Client: Which surface does the binder cover on this putative bacterial thioesterase?

The target sequence is MEQWWREGIPLVAAMDARIEKLDDRELIVCAPLAPNRNHMATAFGGSLLALATLTGWGIAKLLAGETATHVVIQRSQMKFLRPVNGQLRARCRWPDDKERKRFDKSLARKNRARIDLEITLFSDTTKAAEFSGRFAALRDTGYG

The starting minibinder, 64 residues long, is MRRRIESEKGVFEFELDENTDAKELRERARKQGMEKELIAALIIWAAWGNKNAQEVLRELRKLE

Co-folded model of the target and the binder:
Amino acid sequence: MEQWWREGIPLVAAMDARIEKLDDRELIVCAPLAPNRNHMATAFGGSLLALATLTGWGIAKLLAGETATHVVIQRSQMKFLRPVNGQLRARCRWPDDKERKRFDKSLARKNRARIDLEITLFSDTTKAAEFSGRFAALRDTGYG
Amino acid sequence: MRRRIESEKGVFEFELDENTDAKELRERARKQGMEKELIAALIIWAAWGNKNAQEVLRELRKLE
Repeated sequence: MEQWWREGIPLVAAMDARIEKLDDRELIVCAPLAPNRNHMATAFGGSLLALATLTGWGIAKLLAGETATHVVIQRSQMKFLRPVNGQLRARCRWPDDKERKRFDKSLARKNRARIDLEITLFSDTTKAAEFSGRFAALRDTGYG
Repeated sequence: MRRRIESEKGVFEFELDENTDAKELRERARKQGMEKELIAALIIWAAWGNKNAQEVLRELRKLE
């Protein structure tokens, strides 16, 4: 029984988060406003932070691969630019080839790697926040 | 539940539930040139805790 399958993120269901787009350039995750609103009919800041984290985490997970590698966020910073009063959207671009190669090499040689990812948040199509996060991948060495 | 994967290659839609046939799903995505996108999305959904995605990925591993 593979341990990492049990560590899902139940908050995703509560947020109704969904993959909007995924290709060779980027991952876009979205969520409707209703379950993520505050009393002022704008998005709860915590939901915006969570959505950005889920999006960066998704890219980091794909970079680390399907095996027993564990992915965590080590630090993050978020700058709110304007209220979100529409659909929540978070966009994370794939890192470039140099960053991917560095990440792969570190993971292969040290059983761990880190990568800094930038996520842009939108209210529908209007930029609303900036997120930066450091994600770490750890290869399973029996400490599971 | 209805799932949709959009990419530069097009849009792939399918039902992801307890009745999803993993082999048939992969072949449909392969015919549309979107197998890589399907697998990547399933990995993310499974890691997010979607049990149906987890089961589909488990079933696909058995075919390897």

Consultant: It covers a hydrophobic patch formed by the target's strand residues I19, L22, L27 and V29 and helix residues V12, L54, W57 and L62, with charged residues around the rim. Every structure and binding verdict here comes from computation, not experiment.

Client: What does the replacement A47G do in the binder's second helix?

Consultant: It is predicted to be beneficial, and this becomes the working design. Alanine rests against target W57 and K61, whereas glycine only grazes the surface. Binder W48 gains contact with target A17, so removing the methyl group may let the helix settle better.

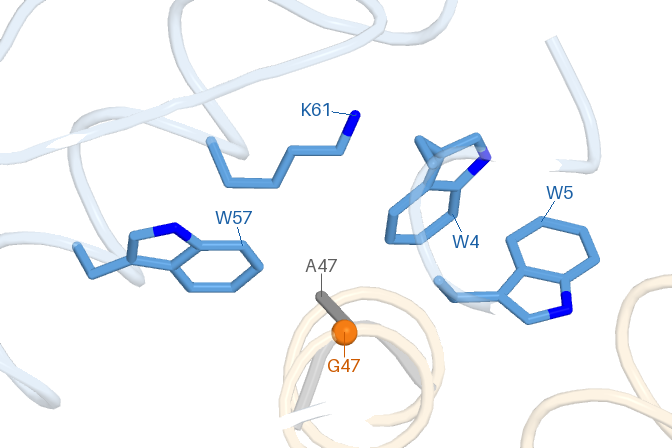
A47G near target W4, W5, W57 and K61, with the old side chain gray, the new one orange and target residues blue. Each close-up shows one of several predicted models, with close polar atoms joined by dashes; the text counts only contacts that most of the models share.

Client: How about A41D with R58A?

Consultant: That pair scores far below the working design. Position 41 stays at the fringe of target I19 and L22, position 58 loses a faint contact with target W5, and binder E6 loses its backbone hydrogen bond to target L22. A carboxylate beside hydrophobic residues may be costly, but neither replacement is isolated.

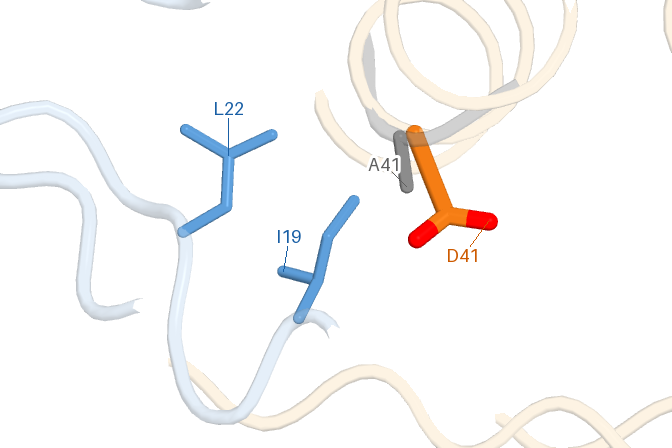
A41D beside target I19 and L22.

Client: And E37D together with R61K?

Consultant: The combination is predicted to be deleterious. Binder K61, in the third helix, forms a salt bridge with target E66, where arginine only brushed target W5. However, position 37 still holds negative charge near target D24, and binder W48 loses target A17. The new bridge is not enough.

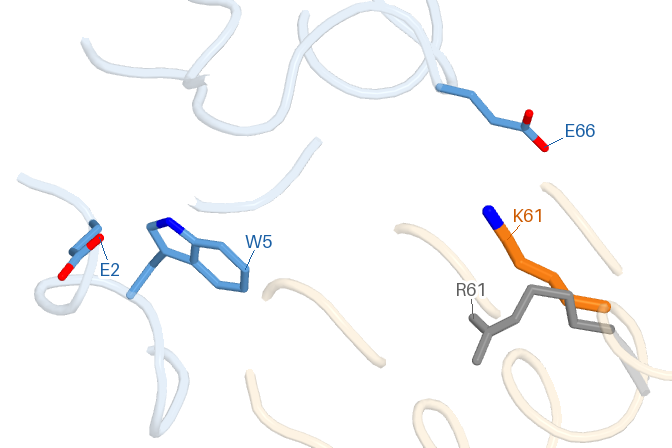
R61K with target E2, W5 and E66.

Client: What happens with A46Y in the second helix?

Consultant: It scores below the working design. Alanine sits against target W5, while tyrosine finds no lasting partner. The ring may be too large for that spot.

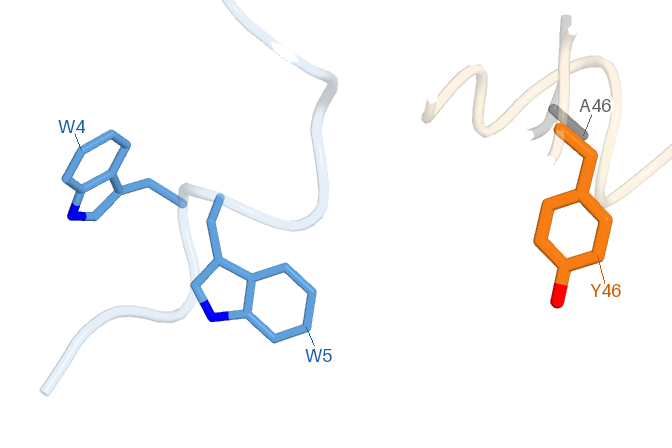
A46Y near target W4 and W5.

Client: What about E8L combined with E37D?

Consultant: Together they are predicted to be deleterious. Both binder positions shed a like-charge neighbor, target D23 for loop position 8 and target D24 for position 37, but the new side chains only skim the target. Easing repulsion apparently does not suffice.

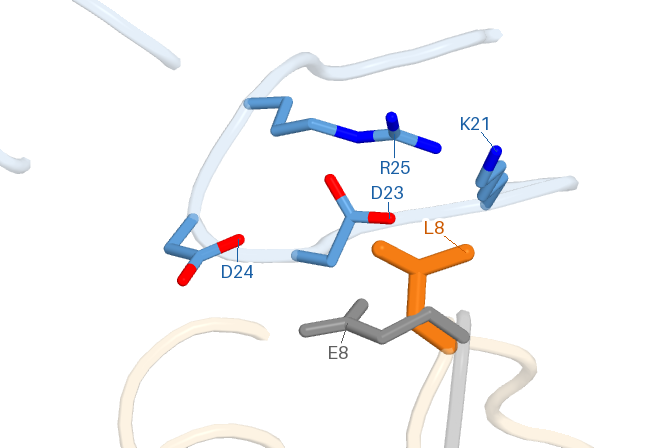
E8L with target K21, D23, D24 and R25.

Client: How does A40R fare?

Consultant: It is predicted to be neutral, so A40 stays. Arginine keeps alanine's contacts with target L22 and L62, reaches target W94 and forms a salt bridge with target D24. Binder W48 loses target A17, which may offset those gains.

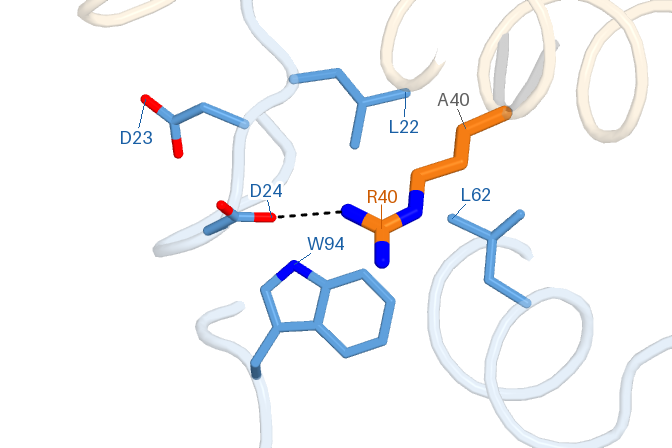
A40R among target L22, D23, D24, L62 and W94.

Client: What comes of E6R with E37I?

Consultant: This design scores above the working design and takes its place. On the binder's first strand, R6 keeps the backbone hydrogen bonds to target E20 and L22 and adds a salt bridge to E20, although it lies near the target's positive K21 and R89. Binder I37 trades repulsion from target D24 for hydrophobic contact with L22, which binder A40 stops touching. Either replacement could supply the gain.

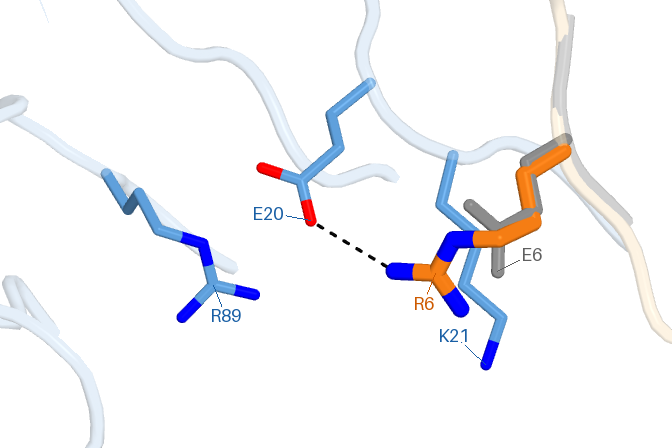
E6R with target E20, K21 and R89.

Client: What if position 47 changes again, with G47E?

Consultant: The prediction is deleterious. Glutamate presses against target W57 and K61 and makes a salt bridge with the lysine, but binder W48 loses target L54 and W57, and binder I43 loses target K61. As with alanine, a side chain here seems to hinder the seating of the helix.

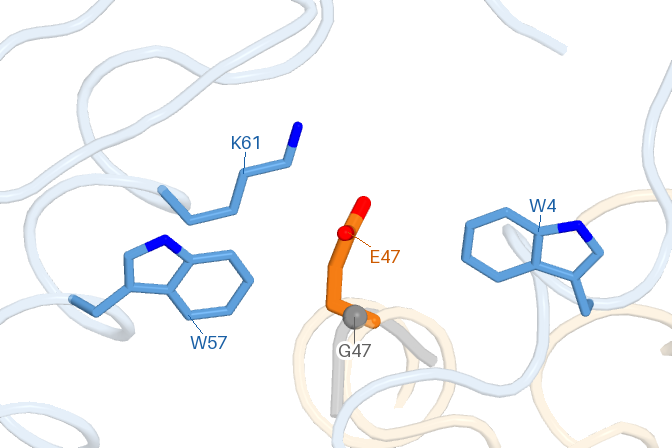
G47E near target W4, W57 and K61.

Client: How do I44L and R61H do together?

Consultant: They score below the working design. Leucine touches the same target residues as isoleucine: I19, L27, G58 and L62. Histidine meets target M1 but gives up the salt bridge to target E66 that binder R61 makes in the working design. Binder R6 also loses its backbone bond to target E20. Either the lost charge or leucine's different shape could be responsible.

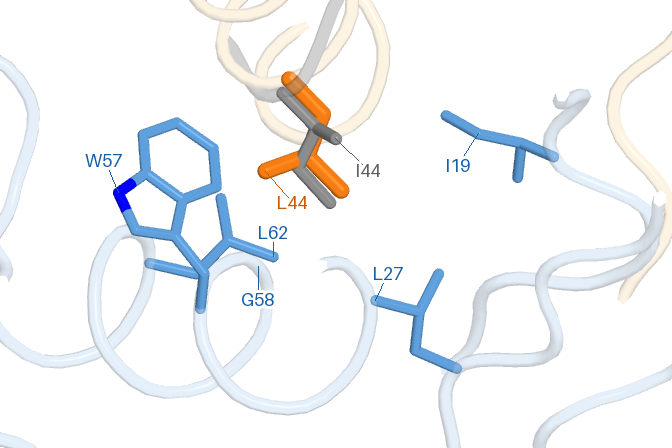
I44L among target I19, L27, W57, G58 and L62.

Client: And Q54V in the third helix?

Consultant: That is predicted to be neutral, and Q54 stays. Glutamine lies against target W5 and hydrogen-bonds to its backbone, while valine makes no persistent contact. That interaction appears dispensable.

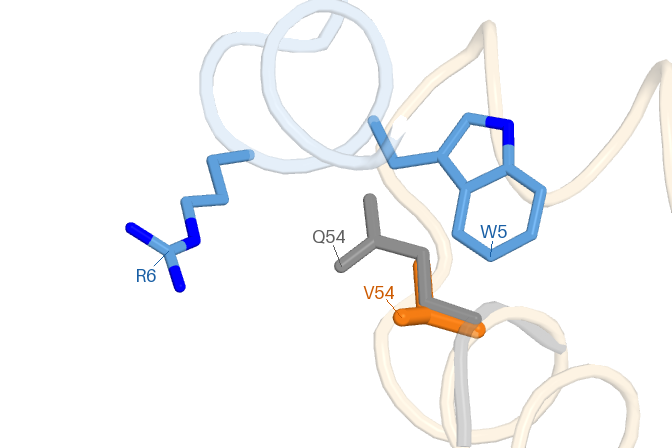
Q54V near target W5 and R6.

Client: What does E8P do?

Consultant: It is predicted to be strongly deleterious. Proline touches target D23 but cannot keep glutamate's salt bridge with target R25, and binder R6 loses its backbone bond to target L22. Proline restricts the backbone and lacks an amide hydrogen, so it plausibly disturbs the neighboring strand pairing.

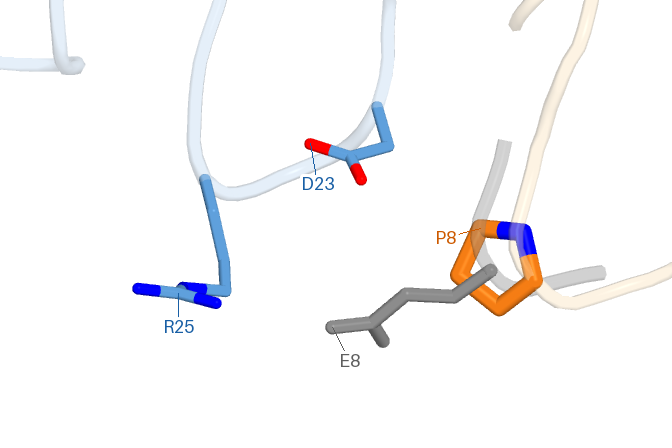
E8P beside target D23 and R25.

Client: What about E8A with K51G?

Consultant: The pair scores below the working design. Alanine gives up the bridge to target R25 and hardly reaches target D23. Position 51, in the third helix, only skims the target before and after. The lost bridge may matter, though glycine could also loosen that helix.

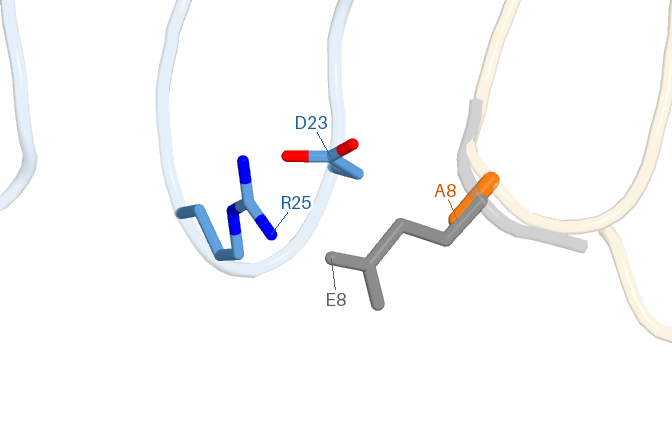
E8A beside target D23 and R25.

Client: How does W48N turn out?

Consultant: It scores far below the working design, and the binder can no longer be placed reliably. Tryptophan, in the second helix, makes a backbone hydrogen bond with target I9 and contacts target V12, A17, R18, I19, V29, L54 and W57. Small, polar asparagine presumably cannot fill that largely hydrophobic pocket.

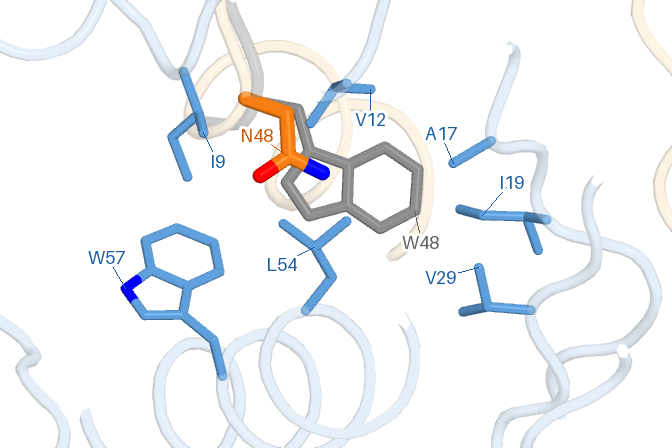
W48N laid onto the working design's pose, with target I9, V12, A17, I19, V29, L54 and W57.

Client: And W48N accompanied by I5V?

Consultant: Again the prediction is strongly deleterious, with the binder's placement uncertain. Binder I5, on the first strand, only grazes target E20 and L22. Since W48N alone gives a similar result, this says little about valine.

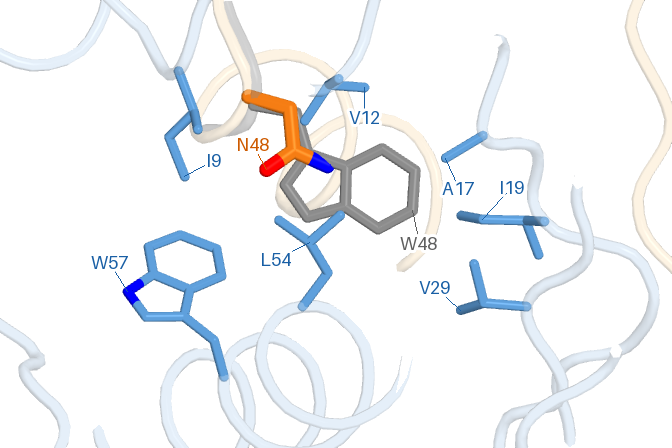
W48N from the I5V design, overlaid on the working design's pose with target I9, V12, A17, I19, V29, L54 and W57.

Client: What is the effect of E8D with L57N?

Consultant: It scores about level with the working design, which stays unchanged. Aspartate loses the bridge to target R25 and sits near the acidic target D23 and D24, but a backbone hydrogen bond to D23 appears and may compensate. In the third helix, asparagine drops leucine's contact with target W5.

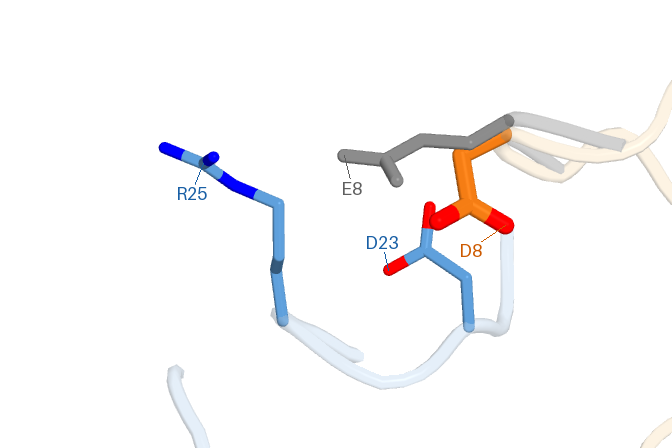
E8D beside target D23 and R25.

Client: How does I37L compare?

Consultant: Leucine is predicted to be deleterious. It lies against target D23 instead of L22, and binder R6 loses its backbone bond to target E20. Shape seems to count as well as hydrophobicity, with isoleucine's branching better suited to meeting L22.

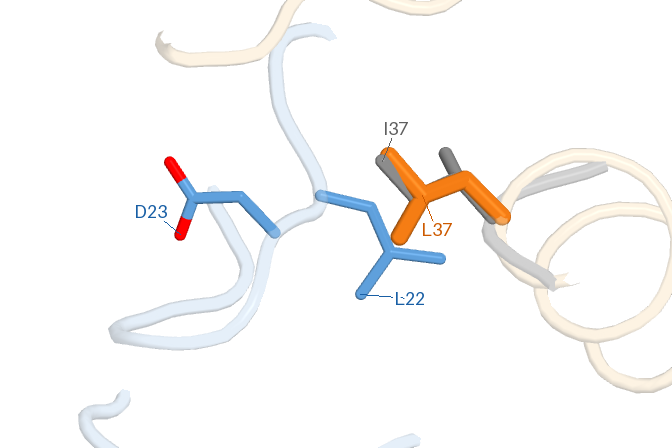
I37L with target L22 and D23.

Client: What about A40Q with W45I?

Consultant: The pair is predicted to be beneficial and enters the working design. In the second helix, position 40 still touches target L62 and position 45 still touches target I19. Elsewhere, binder K36 gains a salt bridge with target D24, and binder R6 is no longer close to target R89. A small shift toward better charge matching may explain the gain, but neither replacement can be credited alone.

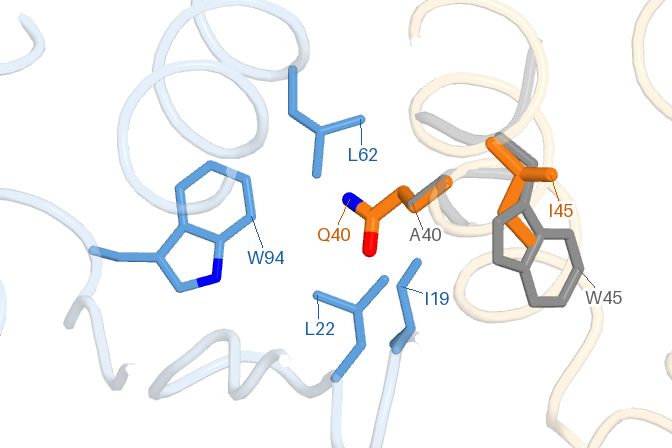
A40Q and W45I with target I19, L22, L62 and W94.

Client: And R2Y on the first strand?

Consultant: A neutral result is predicted, so R2 stays. Arginine only brushes target R18, and tyrosine has no consistent partner, as suits a peripheral position.

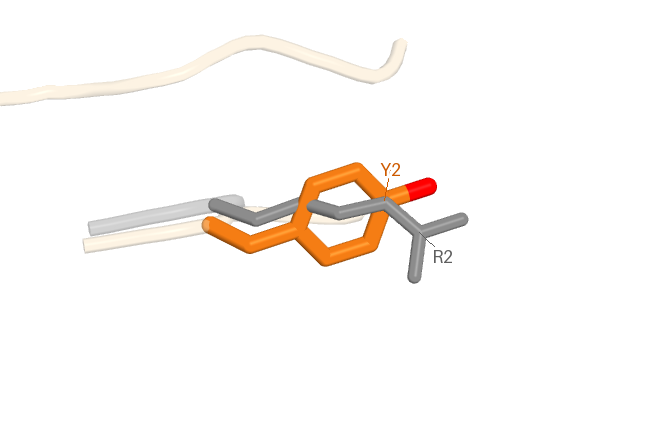
R2Y, with no target residue close enough to draw.

Client: What does R6A do?

Consultant: It scores about the same as the working design, and R6 is retained. Alanine loses both the salt bridge to target E20 and the repulsion from target K21, while keeping contact with K21 and the backbone bonds to E20 and L22. Binder E8 adds a backbone bond to target D23. The main chain seems to matter most here, hinting that I37 helped in the earlier pair, though removing E6 may have helped too.

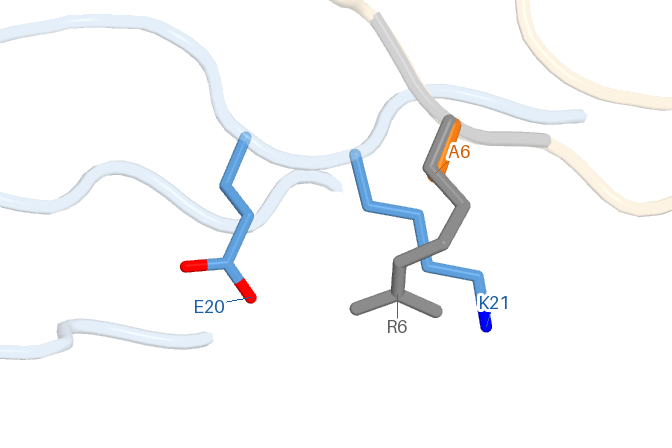
R6A with target E20 and K21.

Client: Which design comes out best overall?

Consultant: The one carrying E6R, E37I, A40Q, W45I and A47G. It scores far above the start, and its interface is predicted with confidence.

Its sequence is MRRRIRSEKGVFEFELDENTDAKELRERARKQGMEKILIQALIIIAGWGNKNAQEVLRELRKLE

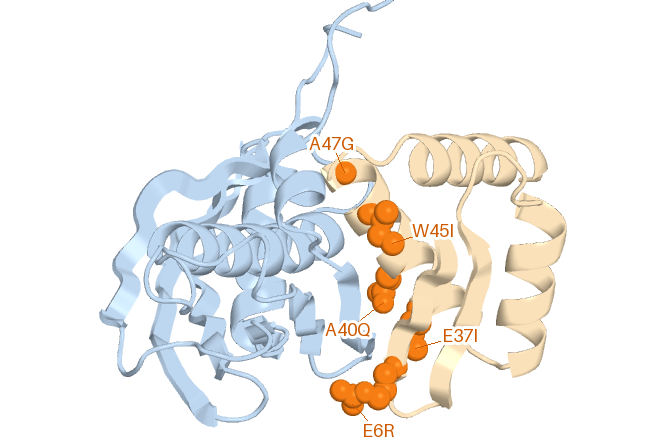
The whole final complex, with the target pale blue, the binder pale orange and side chains that differ from the start as orange spheres.

Client: What does this target want from a binder?

Consultant: The predictions favor a hydrophobic helix face anchored by a large aromatic, binder W48, in the pocket lined by target V12, I19, V29, L54 and W57. Glycine at binder position 47 appears to give it room. Binder I43 and I44 cover target L62, I45 meets target I19, and position 37 prefers isoleucine to leucine against target L22.

They also favor a binder strand whose backbone at position 6 pairs with target E20 and L22, with either arginine or alanine there. At the rim, the best design matches binder E8, K36 and R61 to target R25, D24 and E66, although an extra salt bridge does not reliably improve predicted binding.

The predictions argue against a small polar residue at binder position 48, proline at 8, tyrosine at 46 and glutamate at 47. Aspartate at 37 or 41 also looks risky, though each appears only alongside another replacement.